# A nanobody against the chaperone SycN

The nanobody in this study covered a surface of SycN, a type III secretion chaperone from Lampropedia aestuarii, where a helix lies beside a β-sheet. Its framework and CDR2 loop rested against the helix, while its CDR3 loop ran along a strand and reached over the sheet. All structures and outcomes described here were computed predictions, and binding was never measured.

Target sequence: MSLEQALTELGQNIQLEISPAQAAQGLQLRLDSQARLGIAAHETHVRVHISHPVQAYETSPLLLRALKQDTMASGDALIQHGWFEQDAQDWFVQAIQIPLEQINATRLLQAIDLLMSRFELLRAS

Starting nanobody: QVKLEESGGGLVQAGGSLRLSCAASERTGNIKLVAWFRQAPGAEREFVAVIFLSDDRTYYADSVKGRFTISRDNAKVTVYLQMNNLKREDTAVYFCAVYATEEEDELGIFQTYWGQGTQVTVSS

Computed backbone of the complex, before any changes:
């Protein structure tokens, strides 16, 4: 299934119209939690990321916990982490890459759910 | 890619000191933080210390607080781990890890580069 088709189906699942032009370039979406969801195509994979707005005092503890997961995880080490500041707002980023041949709406939803659940676990530690 | 060179390991008696170095041999991307990890035989790799290059904030594992100090050379991205009052449980392979971003990546997602490791052995 193409990324464009997968995004169209994903939009239907979350009751959001995604135009063909938007689907061809990926998806950018603000969630109810004010987190930002992004889905973008690359040559061999699709990157799914969620950027979470965090307070400045939260950034170092979150990064430290993420570093500890890099060495303690015996399983899925596919989640990448990041951080950026925009307009005096800190954003903590988690991302996963999905091979293009595996893309469909179900896999995109699974990736979103995984990233959300892993952030909740990271924040609760 | 960033190539990392670690040095300073060796054999030392308990209560002694060692200083580890981690130097990036080439620049690729924007280095944001550098950490030290260690792995004893049969154990999982564990966090030791980290320094944030933007403001020199540092954090330590509880097991090394007060004995280990992470620092850097302002002229180059060379990071040091000063290890004092060494104990037998500090025996491990020590790895530096460099966390860098690409300037084109607006999301600041880290690429992580690991050193080859340097052995520290603390004898009684």

Residues are numbered sequentially along each chain, not by an antibody convention. Each mutant was made from the running best and compared with it.

## CDR3 on the sheet and CDR2 on the helix

Changing isoleucine 109 to tyrosine and glutamine 111 to threonine was predicted to be damaging. Tyr109, in CDR3, kept the contacts with target Arg47, Gln80 and Val93 and added Ala95, but Thr111 gave up a faint contact with Gln80. The salt bridge from binder Asp105 to target Arg47 also disappeared, perhaps because the larger ring disturbed the loop.

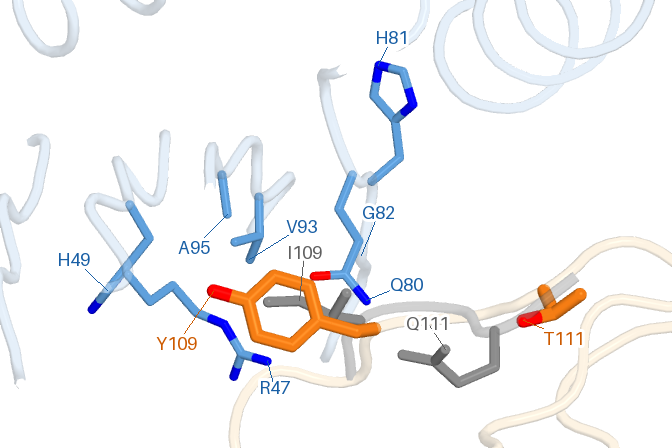
Isoleucine 109 to tyrosine and glutamine 111 to threonine, with old side chains gray, new ones orange and target residues, including Arg47, Gln80 and Val93, blue. These views use one predicted model apiece and draw its polar contacts as dashes; only those that persist from model to model count as bonds in the text.

Phenylalanine 52 to glutamine, with phenylalanine 110 to glutamine, was predicted to destabilize the complex. Binder Phe52 had rested on target Ser60 and Leu63, whereas Gln52 only grazed Ser60. Gln110 kept the backbone hydrogen bond to target His81 but lost the packing against Leu63, His81 and Gly82. Two polar amides were probably a poor cover for the hydrophobic Leu63.

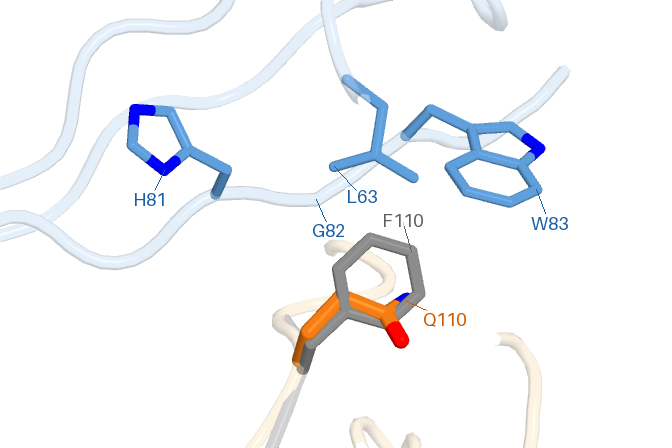
Phenylalanine 110 to glutamine, beside target Leu63, His81, Gly82 and Trp83.

Arginine 57 to tyrosine and leucine 107 to isoleucine were predicted to be tolerated together. In CDR2, Tyr57 replaced a hydrogen bond to target Ser60 with packing. In CDR3, Ile107 kept target His49 and added Arg47, Phe84 and Val93. However, binder Tyr59 lost target Ser60 and binder Ile109 traded target Arg47 for Ala95, so gains and losses may have cancelled. Neither mutation was kept.

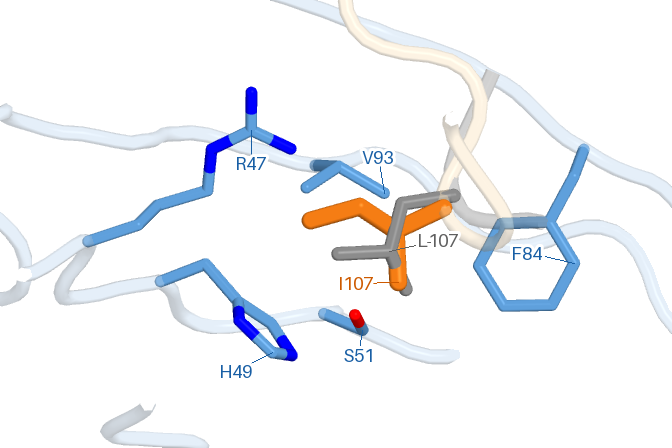
Leucine 107 to isoleucine, among target Arg47, His49, Phe84 and Val93.

A mutant combining phenylalanine 52 to methionine with tyrosine 99 to glycine was predicted to be neutral and was not carried forward. Gly99 gave up the tyrosine's packing on target Leu67 and its hydrogen bond to Asp70. The flexible Met52 lay against target Thr59, Leu63 and Trp83. New salt bridges, from binder Glu44 to target Lys68 and binder Arg57 to target Asp90, may have helped offset the missing ring.

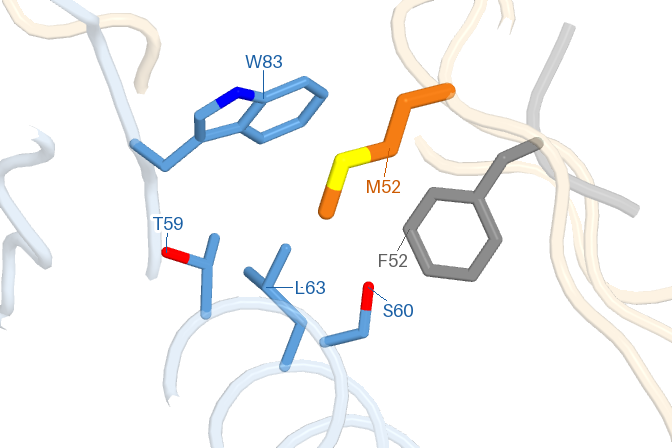
Phenylalanine 52 to methionine, near target Thr59, Ser60, Leu63 and Trp83.

## The strand at target Trp83 and the neighboring helix

Phenylalanine 52 to tyrosine, paired with glycine 108 to glutamate, was predicted to be tolerated, leaving the running best unchanged. Tyr52 only brushed the target helix. Binder Gly108 had made a backbone hydrogen bond with target Trp83, and Glu108 exchanged it for packing on Phe84. In this combination, at least, that bond appeared dispensable.

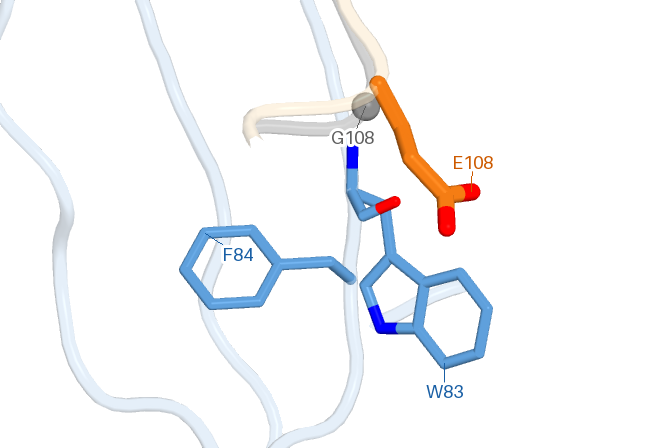
Glycine 108 to glutamate, beside target Trp83 and Phe84.

Changing tyrosine 99 to phenylalanine and glycine 108 to tyrosine was predicted to be damaging. Phe99 still covered target Leu67 but had no hydroxyl to offer Asp70. Tyr108 lay against target Phe84 without the backbone bond to Trp83, and binder Arg57 lost its hydrogen bond to target Ser60. Each of these bonds had been lost in a tolerated mutant, so the cost may have come from their combined loss or from the bulk of Tyr108.

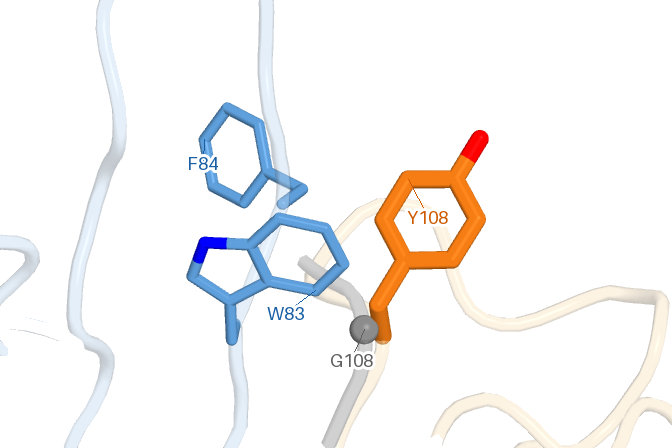
Glycine 108 to tyrosine, beside target Trp83 and Phe84.

Valine 50 to lysine, with tyrosine 99 to arginine, was predicted to destabilize the complex severely. Both original side chains had touched target Leu67. The mutant could not be placed reliably on the target, so its contacts were unknown. A plausible reason was the cost of burying positive charges against a leucine.

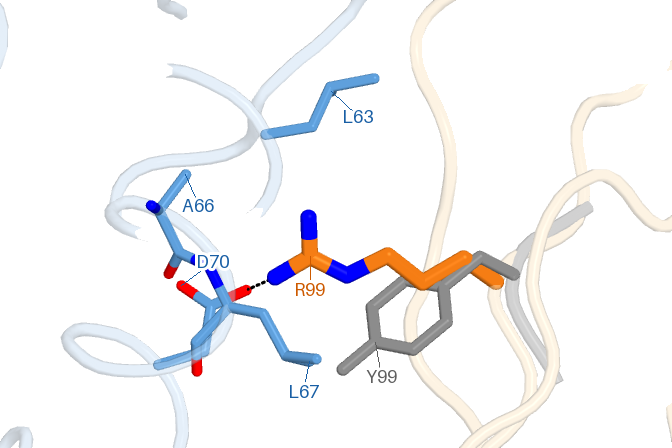
Tyrosine 99 to arginine, with target Leu63, Ala66, Leu67 and Asp70.

Phenylalanine 52 to methionine and glutamate 106 to aspartate were predicted to be tolerated, and neither was retained. This time Met52 only skimmed target Ser60 and Leu63, suggesting that its earlier fit had depended on the accompanying mutation. At binder position 106, both acidic side chains made only glancing contact with target Phe84.

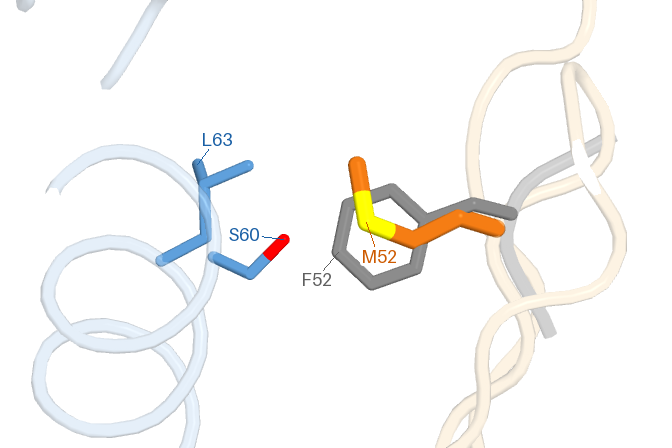
Phenylalanine 52 to methionine, near target Ser60 and Leu63.

Glycine 29 to valine, with phenylalanine 110 to leucine, was predicted to be advantageous, and this mutant became the running best. Position 29, in CDR1, had no lasting target contact before or after. Leu110 kept the backbone bond and packing with target His81 but lost Leu63 and Gly82, while binder Lys32 settled against target Trp83. The loops may have seated differently, but the contacts did not clearly explain the gain, and neither mutation could be credited alone.

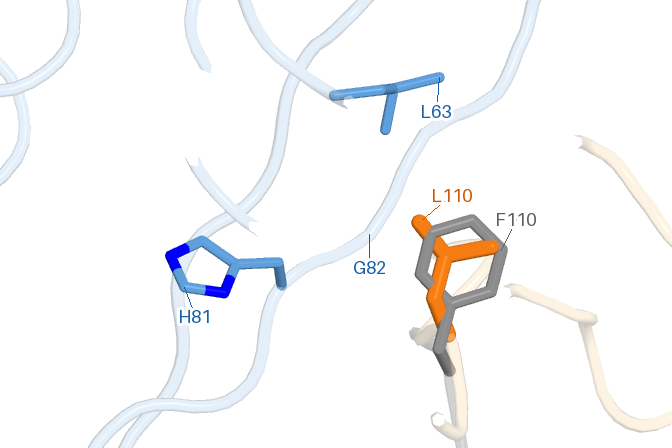
Phenylalanine 110 to leucine, beside target Leu63, His81 and Gly82.

Changing tyrosine 99 to leucine and leucine 110 to glutamine was predicted to destabilize the complex. Where Tyr99 had rested on target Leu67, the smaller Leu99 scarcely reached Leu63 and Leu67. Binder Tyr59 also lost target Leu64. Gln110 preserved both interactions with target His81, so looser packing on the helix was one likely cause, although the added polarity may also have mattered.

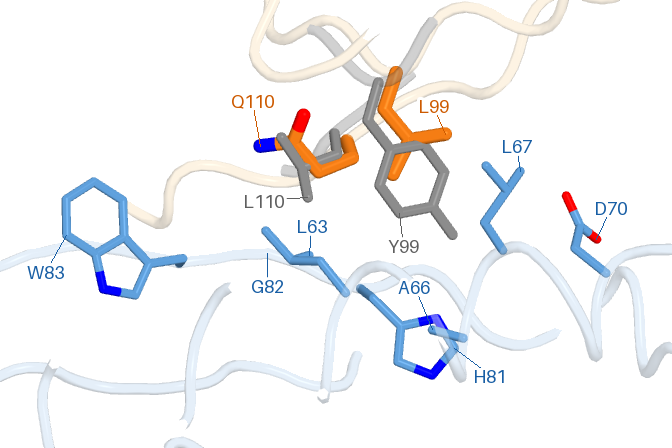
Tyrosine 99 to leucine and leucine 110 to glutamine, near target Leu63, Leu67 and His81.

Glycine 108 to leucine, together with leucine 110 to glutamine, was predicted to be strongly damaging. Gln110 again held on to target His81. Leu108 lay against target Trp83 and Phe84, but the backbone bond to Trp83 was gone, as was the contact between binder Lys32 and that tryptophan. The branched side chain may have kept CDR3 from lying close to the strand.

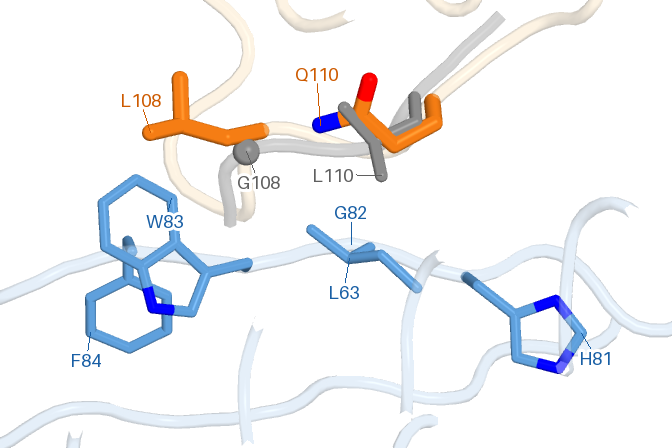
Glycine 108 to leucine and leucine 110 to glutamine, along target His81, Gly82, Trp83 and Phe84.

A mutant carrying valine 50 to tyrosine and glycine 108 to proline was predicted to destabilize the complex greatly. In the running best, Val50 only grazed target Leu64. Tyr50 pressed against Leu64 and Leu67 and hydrogen-bonded to the target backbone at Leu67 and Lys68, while binder Phe52 lost target Ser60. Pro108, which has no amide hydrogen, touched target Phe84 and lacked the backbone bond to Trp83. Crowding at the helix or a constrained CDR3 could have outweighed the new contacts.

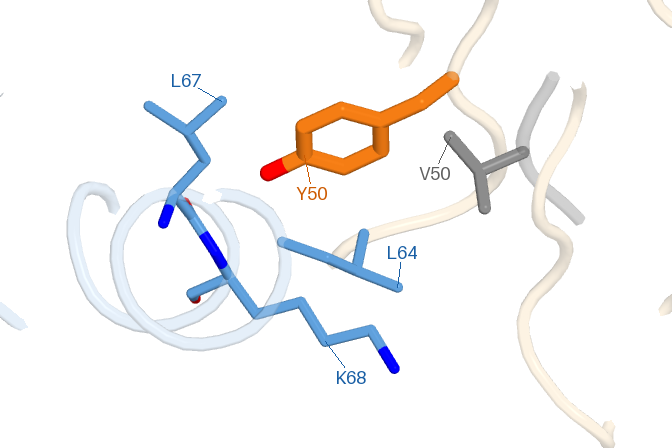
Valine 50 to tyrosine, against target Leu64, Leu67 and Lys68.

## CDR1 and CDR2 around target Trp83 and Ser60

Lysine 32 to arginine and arginine 57 to lysine were predicted to stabilize the complex, and both entered the running best. Arg32 lay on target Trp83 as the lysine had. Lys57 kept a light touch on target Ser60 and lost another on target Tyr57. Arginine's flat, charged group can stack well on tryptophan, but such similar contacts left the cause of the gain uncertain.

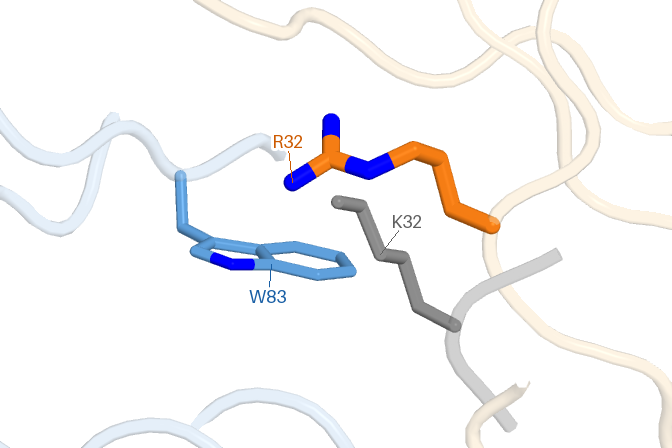
Lysine 32 to arginine, beside target Trp83.

Arginine 32 to valine, with tyrosine 59 to phenylalanine, was predicted to be damaging. The short Val32 no longer reached target Trp83. Phe59, lacking the hydroxyl, kept target Leu64 but lost Ser60, and the binder's framework residue Trp114 came away from target Thr71. Any of these losses could have contributed.

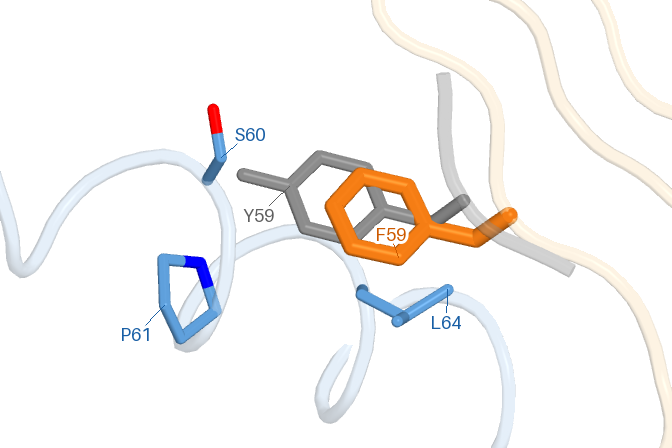
Tyrosine 59 to phenylalanine, near target Ser60, Pro61 and Leu64.

Changing leucine 33 to isoleucine and serine 54 to arginine was predicted to be advantageous, and both mutations were kept. Ile33 stayed on target Trp83 and shifted from Leu63 to Leu67. Ser54 had made no lasting contact, but the much longer Arg54 lay against target Trp83 and formed salt bridges with Glu85 and Asp90. Binder Tyr59 also gained a hydrogen bond to target Ser60. Matching the acidic patch probably helped, though Arg54 was never tested alone.

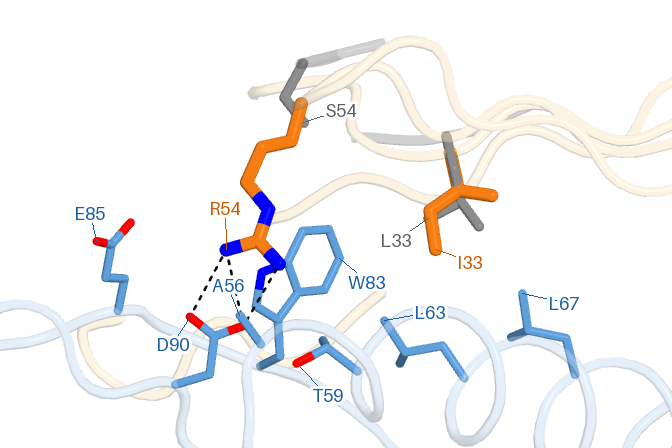
Leucine 33 to isoleucine and serine 54 to arginine, among target Leu63, Leu67, Trp83, Glu85 and Asp90.

## The whole interface

The best design overall carried Val29, Arg32, Ile33, Arg54, Lys57 and Leu110. Together these mutations were predicted to be strongly advantageous over the start, and the interface was modelled with confidence.

Final nanobody: QVKLEESGGGLVQAGGSLRLSCAASERTVNIRIVAWFRQAPGAEREFVAVIFLRDDKTYYADSVKGRFTISRDNAKVTVYLQMNNLKREDTAVYFCAVYATEEEDELGILQTYWGQGTQVTVSS

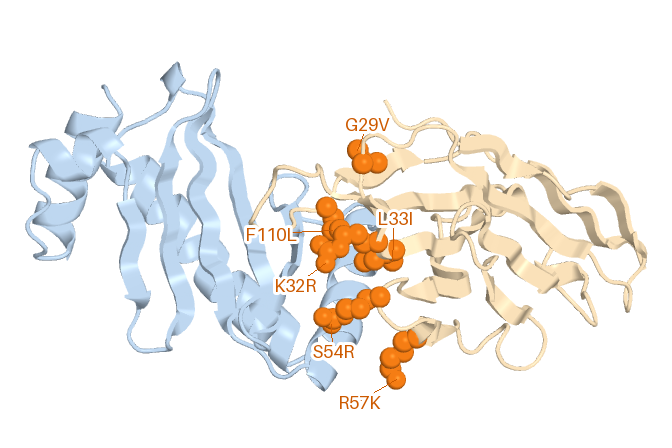
The final complex, with the target pale blue, the binder pale orange and side chains that differ from the start as orange spheres.

Along the target helix, the predictions favored a largely hydrophobic cover. Binder Phe47, Val50, Phe52, Tyr59 and Tyr99 spanned target Leu63, Leu64 and Leu67, while binder Phe37 and Trp114 met target Thr71. Around target Trp83, they favored binder Ile33 and long, positive side chains: Arg32 touched the tryptophan and hydrogen-bonded to its backbone, and Arg54 also reached target Glu85 and Asp90.

On the sheet, the favored CDR3 paired its backbone with target Trp83 and His81 through a small Gly108 and a nonpolar Leu110. It set the aliphatic Leu107 and Ile109 over target His49, Gln80 and Val93, and the acidic Asp105 against target Arg47.

Because the mutations came in pairs, the warnings apply most firmly to the combinations tried. The predictions argued against positive charges at binder positions 50 and 99 together, tyrosine at 50 or 109, valine at 32, glutamine at 110, and tyrosine, leucine or proline at 108.